Researcher: The target is a Secretin/TonB short N-terminal domain-containing protein from Verrucomicrobiota, possibly just one domain of it.

Target sequence: MKTSLIGSKVSTAVMLLTTALFMSGAGFSAKAEDVNAVYQQGRAAYYKGDMQTAFQLLSRVAAANPKHAETANMLAYIRAHHQPADNSLKTQYASVTLPKVEMADVTLAEAIEALRALSKNASGGKVVPNVIVKGEELGQKKLSLSLSNVPLNEALNYVTQLVGAKATYDKHAVILSSQADTVTTTTDTK

Starting minibinder: SDYKQQLIEQYQRLVRRYRRLKRRLERAAEDGGEAEQRRLRRQMRRTREEMRRVLRRMVAAFDNDD

Co-folded model of the target and the binder:
Amino acid sequence: MKTSLIGSKVSTAVMLLTTALFMSGAGFSAKAEDVNAVYQQGRAAYYKGDMQTAFQLLSRVAAANPKHAETANMLAYIRAHHQPADNSLKTQYASVTLPKVEMADVTLAEAIEALRALSKNASGGKVVPNVIVKGEELGQKKLSLSLSNVPLNEALNYVTQLVGAKATYDKHAVILSSQADTVTTTTDTK
Amino acid sequence: SDYKQQLIEQYQRLVRRYRRLKRRLERAAEDGGEAEQRRLRRQMRRTREEMRRVLRRMVAAFDNDD
């Protein structure tokens, strides 16, 4: 996916800073200004696939404006398809100890396949990490590591950090997404 | 099974070989040995290709487990 050039103009950075500052200055309905900024951030996270962040932010929007239909729709989708509580999956992965993880200049996609095989071997087939990588570019990033006697959830954390990604634990999968701006649903500006 | 464990061990051996070749390449680059660097890059490329082949076999072996 092409990132739009926001370029030599400082308007994006100034707009973000100015919006934060003006929220206090426009203050007769600080809740309304804060709510709109929070909504835009929550919407961006939602379309990025960062449902934990989206749920947190959109819940704040719904508390301030319960009749905001777009927020309610996004929250309903998140509740139906993406559970914010993920401790059972993280706990399940923590129960699997990988005796040795060796990786040298492998892509993230290859690293995930190796971890799946190692987990299946170490757990007798009982625990297999289900990992979704958002974006082909992220899956092609390379990493190297050498770990011994590491829990599977920690091995996933290390792999995620080495490629500059964020891990979001859903009920049945771990979703890896770039930490970069995820407003890919916004029309590109040139 | 023994086959699955053998594939994992083969994969790990190839990773260690790749790491050794990379260290040799780094030393050759410090010494300016261009012919040695080209030879090592070829060996590293072959080793990486074999690593990917073994990984595909590992994935296939564990997918057939059910």
């Amino acid at each position: 996916m092409k990132t739009s050039l926001i370029g030599s103009k400082v308007s994006t950075a100034v707009m973000l800073l100015t919006t934060a500052l003006f929220m206090s200055g426009a203050g007769f309905s600080a809740k309304a200004e804060d709510v709109n900024a929070v909504y835009q951030q929550g919407r961006a996270a939602y379309y990025k696939g960062d449902m934990q962040t989206a749920f947190q932010l959109l819940s704040r929007v719904a508390a301030a404006n319960p009749k905001h239909a777009e927020t309610a729709n996004m929250l309903a989708y998140i509740r139906a398809h993406h559970q914010p509580a993920d401790n059972s999956l993280k706990t399940q992965y923590a129960s699997v100890t990988l005796p040795k993880v060796e990786m040298a200049d492998v892509t993230l996609a290859e690293a995930i396949e190796a971890l799946r095989a190692l987990s299946k071997n170490a757990s007798g087939g009982k625990v297999v990490p289900n990992v979704i990588v958002k974006g082909e570019e992220l899956g092609q990033k390379k990493l190297s590591l050498s770990l011994s006697n590491v829990p599977l959830n920690e091995a996933l954390n290390y792999v995620t950090q080495l490629v500059g990604a964020k891990a979001t634990y859903d009920k049945h999968a771990v979703i890896l997404s770039s930490q970069a701006d995820t407003v890919t649903t916004t029309t590109d500006t040139k | 099974s023994d086959y699955k464990q053998q594939l994992i061990e083969q994969y790990q051996r190839l990773v260690r070989r790749y790491r050794r070749l990379k260290r040799r390449l780094e030393r050759a680059a410090e010494d300016g040995g261009e012919a040695e660097q080209r030879r090592l890059r070829r060996q590293m490329r072959r080793t990486r290709e074999e690593m990917r082949r073994v990984l595909r076999r590992m994935v296939a072996a564990f997918d057939n487990d059910d």

How does the binder sit?

Modeller: All structures and binding effects here are computed predictions, not experimental results. Residues numbered 100 and above are the target's, and lower ones are the binder's. The binder's first helix lies along a target strand, where Val15, Tyr18, Arg19 and Lys22 meet the stretch from Glu102 to Asp105. Its second helix uses Arg52, Leu55, Met58, Val59 and Phe62 against a target helix spanning Glu110 to Asn121.

Researcher: That design is our first reference. Its Arg19 forms a salt bridge with Glu102 and hydrogen bonds to the backbone of Met103 and Leu145. What does R19Y do?

Modeller: The design is predicted to bind far more weakly, with no reliable pose. Tyrosine probably cannot replace a positive group that donates several hydrogen bonds at once.

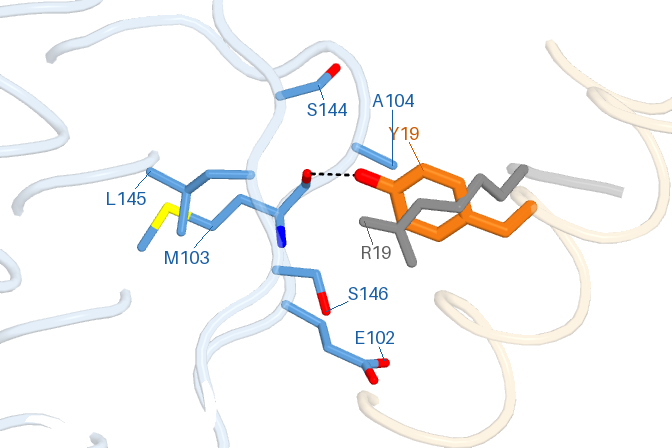
R19Y near Glu102, Met103 and Leu145, with the old side chain gray, the new one orange and target residues blue. Only one of the repeated predictions is pictured each time, with dashes for its possible hydrogen bonds; only those that persist from model to model count as bonds in the text.

Researcher: What about R19L with M51L and F62L? In the second helix, Met51 grazes Ala104 and Val106, while Phe62 rests against Ala117, Lys120 and Asn121.

Modeller: Much weaker binding is predicted, and the placement is uncertain. Leucine cannot make Arg19's polar contacts, though any of the substitutions could contribute.

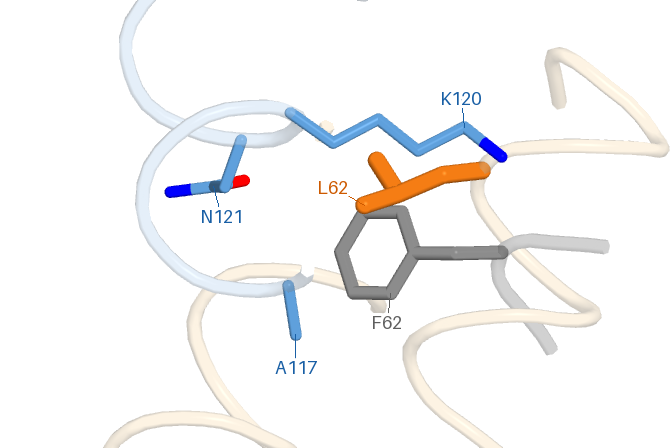
F62L beside Ala117, Lys120 and Asn121.

Researcher: Take Y11F, Y18H and D63H. Tyr11 brushes Glu102, Val106 and Ala114, and Asp63 brushes Lys120. Tyr18 lies against Ala104 and Asp105, hydrogen bonding to the latter.

Modeller: This design is predicted to bind far more weakly and finds no convincing position. Histidine may be too short to do Tyr18's job, but the effects cannot be separated.

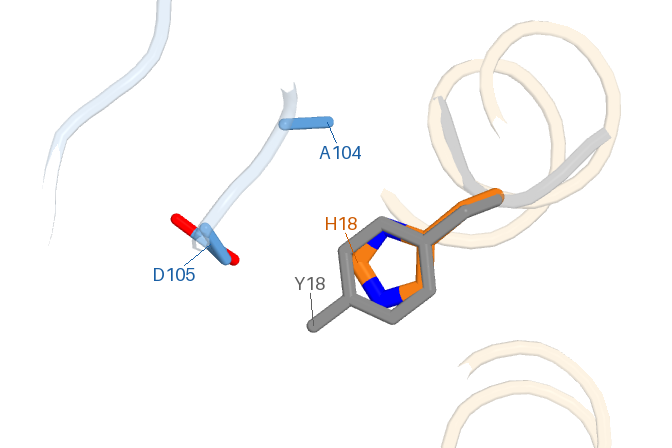
Y18H near Ala104 and Asp105, laid onto the reference pose.

Researcher: And R19K, R48E and L55K? Besides Arg19, these replace Arg48, which has no steady contact, and Leu55, which nestles against Glu110, Glu113 and Ala114.

Modeller: The prediction is for much weaker binding, without a dependable pose. Lysine keeps the charge at 19 but lacks arginine's forked hydrogen-bonding tip. Burying a charge at 55 or reversing one at 48 could also hurt.

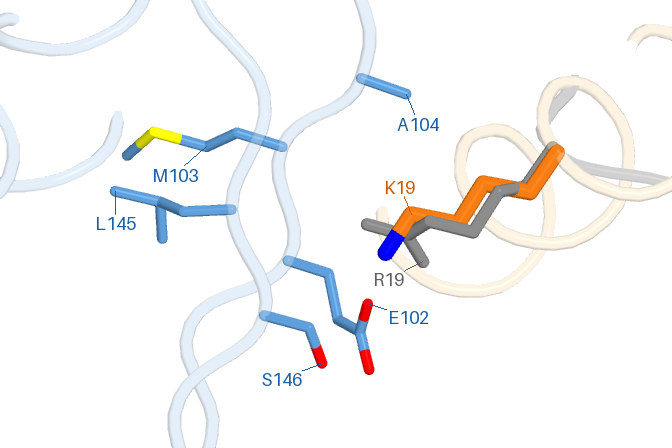
R19K near Glu102, Met103 and Leu145, overlaid on the reference pose.

Researcher: Val15, in the first helix, touches Glu102 and Met103. How does V15A fare?

Modeller: It is predicted to bind more tightly and becomes the reference. Ala15 keeps both contacts, and Arg16 now leans on Glu102. A smaller side chain that favors helices may let this one settle against the strand.

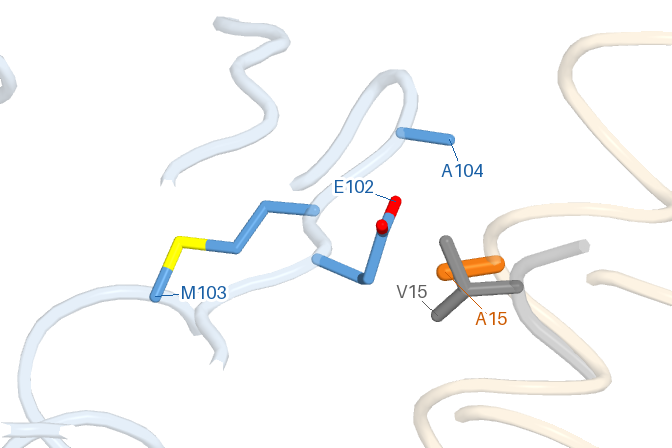
V15A beside Glu102, Met103 and Ala104.

Researcher: Suppose we combine Y18W, R19E and L55K, at the residues meeting Asp105, Glu102 and Ala114 respectively.

Modeller: That design is predicted to bind far more weakly, with no trustworthy arrangement. Glu19 would bring a negative charge toward Glu102, a plausible cause, although the other substitutions may share the blame.

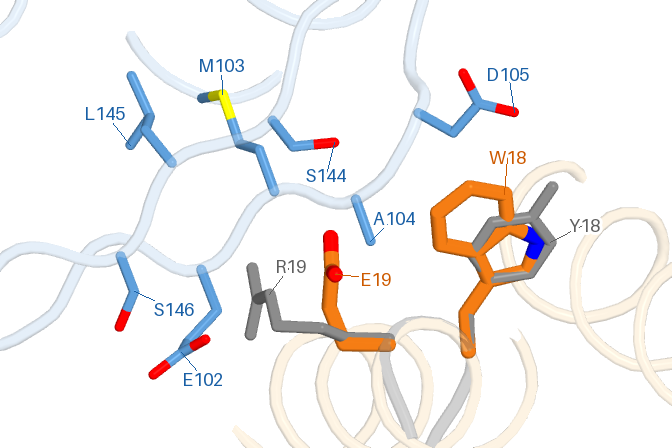
R19E and Y18W near Glu102, Met103, Ala104 and Asp105, laid onto the reference pose.

Researcher: Ala15 sits against Glu102 and Met103. What happens with A15W?

Modeller: Predicted binding is much weaker, and no clear pose emerges. With alanine preferred to valine and tryptophan so costly, there seems to be little room here.

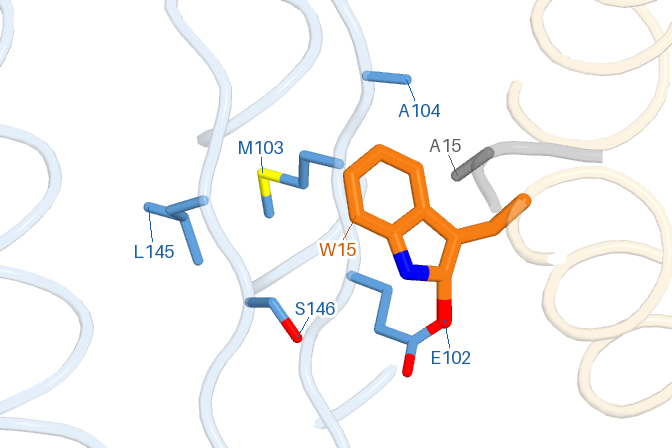
A15W beside Glu102, Met103 and Ala104.

Researcher: Phe62 covers Ala117, Lys120 and Asn121. What about F62S?

Modeller: The design is predicted to bind far more weakly and cannot be placed with confidence. Small, polar serine probably leaves Ala117 and the hydrocarbon stem of Lys120 without a nonpolar partner.

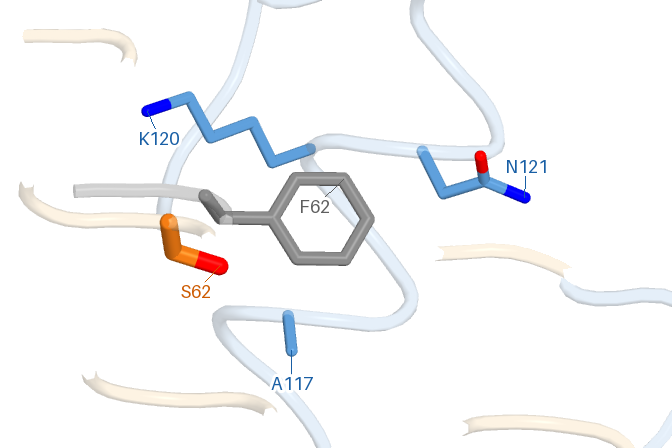
F62S near Ala117, Lys120 and Asn121.

Researcher: Arg52, in the second helix, forms a salt bridge with Glu110. What does R52N do?

Modeller: Much weaker binding is expected, with the pose unresolved. Asparagine is short and neutral, so the likely cost is the lost attraction to this acidic part of the target.

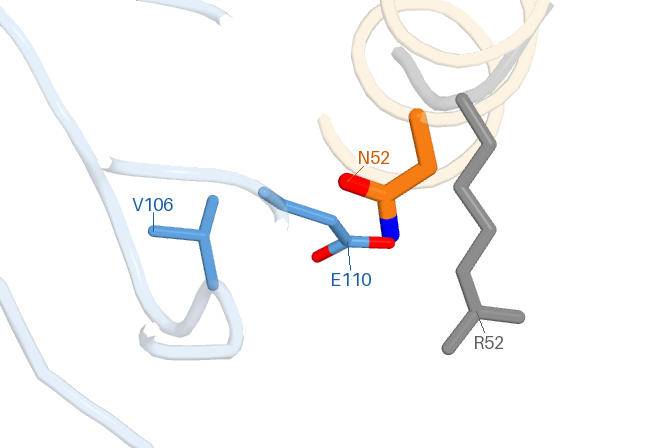
R52N near Val106 and Glu110.

Researcher: F62Y adds a hydroxyl to the ring lying on Ala117, Lys120 and Asn121. How does that go?

Modeller: It is predicted to bind far more weakly, again without a reliable pose. Since serine also fares badly, a polar group may be unwelcome here, though the contacts do not establish why.

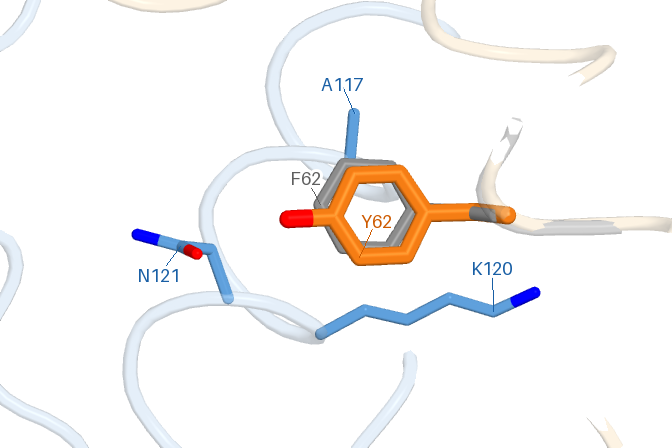
F62Y near Ala117, Lys120 and Asn121, overlaid on the reference pose.

Researcher: In the first helix, Gln12 touches Lys100 and Glu102 and hydrogen bonds to the Lys100 backbone. What about Q12F?

Modeller: This one is predicted to bind more tightly and is the new reference. Phe12 gives up the hydrogen bond but contacts Val101 and Leu118 as well as Lys100 and Glu102. Covering nonpolar surface between the target's strand and helix apparently outweighs both that loss and Arg16's new proximity to the similarly charged Lys100.

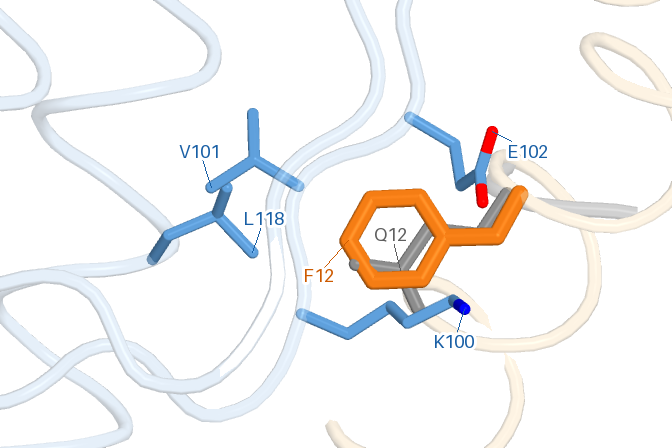
Q12F among Lys100, Val101, Glu102 and Leu118.

Researcher: Lys4, near the binder's N-terminus, has no lasting target contact. And K4Q?

Modeller: The design is predicted to bind much more weakly, with no convincing placement. The contacts do not explain this.

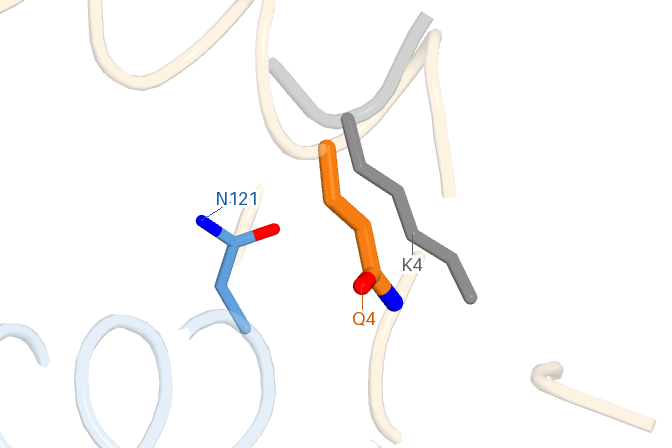
K4Q near Asn121, laid onto the reference pose.

Researcher: Consider Y3R, A60E and F62V. Tyr3 and Ala60 make no steady contacts, while Phe62 lies on Ala117, Lys120 and Asn121.

Modeller: Predicted binding is about the same, so the reference stays. Arg3 and Glu60 do not engage the target. Val62 retains Ala117 and Lys120 but loses Asn121, as does Gln5, which had hydrogen bonded to it. A smaller nonpolar residue may suffice at 62, though it is not tested alone here.

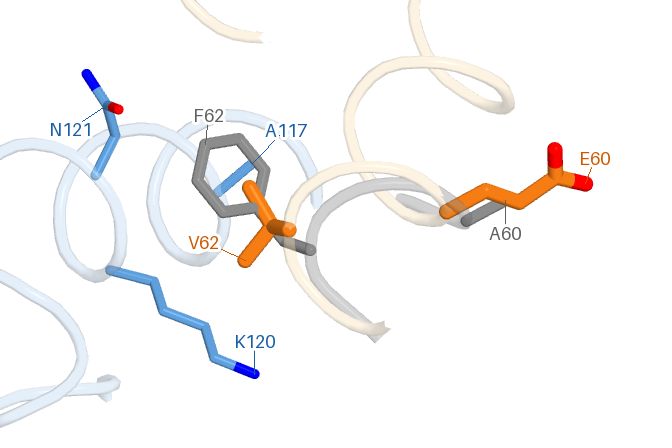
F62V and A60E, shown with Ala117, Lys120 and Asn121.

Researcher: What about Q5N, E49A and M51S? Gln5 hydrogen bonds to Asn121, Glu49 has no regular partner on the target, and Met51 skims Ala104 and Val106.

Modeller: Together they are predicted to bind more tightly, and all are carried into the reference. Asn5 keeps the hydrogen bond, while Ala49 and Ser51 make no steady contact. Tyr11 now hydrogen bonds to Glu110 and rests on Ala114. Trimming side chains may let the binder reseat, but no single substitution can be credited.

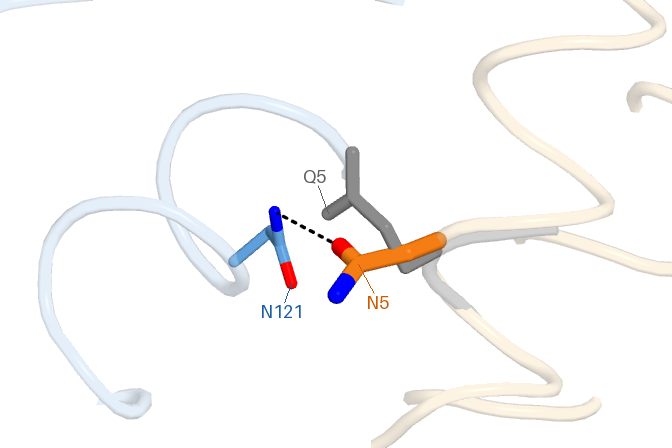
Q5N beside Asn121.

Researcher: Take D2R, R38A and F62V. Neither Asp2 nor Arg38 holds on to the target, and Phe62 has its usual three partners.

Modeller: The predicted binding is essentially unchanged, and the reference stands. Arg2 and Ala38 stay out of the interface. Val62 keeps only Lys120, while Val59 gains contact with Glu113, perhaps compensating.

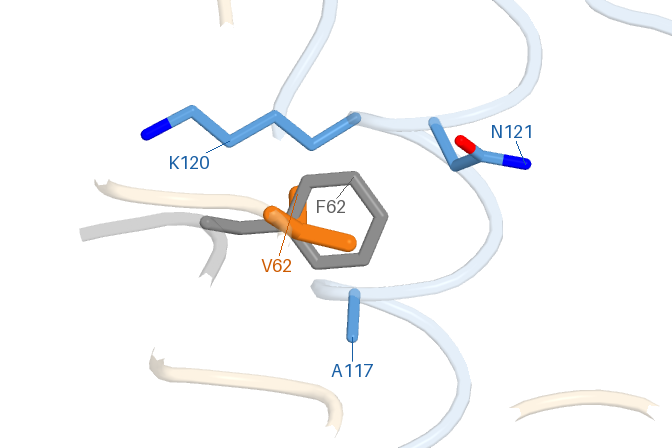
F62V near Ala117, Lys120 and Asn121.

Researcher: And F62V alone, replacing the ring on Ala117, Lys120 and Asn121?

Modeller: It is predicted to bind about as tightly as the reference and is not kept. Val62 touches Lys120, Val59 meets Glu113, and Lys4 hydrogen bonds to Asn121. Set beside serine and tyrosine, tested on an earlier reference, this suggests that nonpolar character matters more here than a ring.

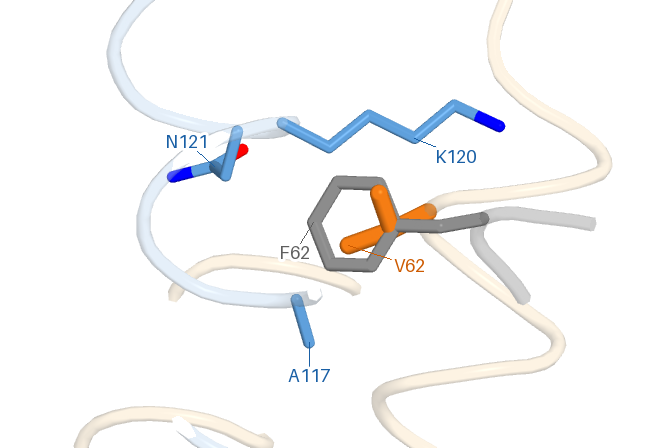
F62V as a single substitution, beside Ala117, Lys120 and Asn121.

Researcher: Which design comes out best overall?

Modeller: The one carrying Q5N, Q12F, V15A, E49A and M51S. It is predicted to bind far more tightly than the starting design, with a confidently modelled interface.

Final sequence: SDYKNQLIEQYFRLARRYRRLKRRLERAAEDGGEAEQRRLRRQMRRTRAESRRVLRRMVAAFDNDD

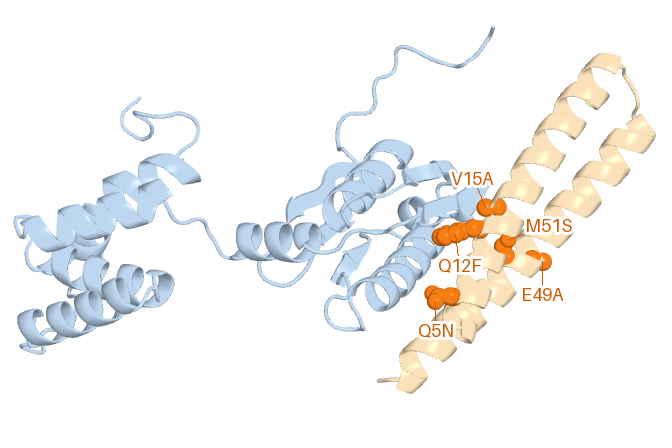
The final complex, with the target pale blue, the binder pale orange and side chains that differ from the start as orange spheres.

Researcher: What does this target want from a binder?

Modeller: Along the target's strand, the predictions favor phenylalanine at 12 to reach Val101 and Leu118, a small residue at 15, and arginine at 19 for Glu102 and the nearby backbone. The best design also keeps Tyr18 against Asp105.

On the target's helix, Ile8, Leu55 and Phe62 supply nonpolar packing, with valine tolerated at 62. Asn5 and Tyr11 hydrogen bond to Asn121 and Glu110, while Arg48 and Asp63 form salt bridges with Glu110 and Lys120. Several of these positions change only in combination or not at all, so their individual needs are less certain.

The predictions argue against bulk at 15, hydroxyl-bearing residues at 62 and replacing Arg19. They also favor keeping Arg52 and Lys4, although neither makes a steady contact in the best design.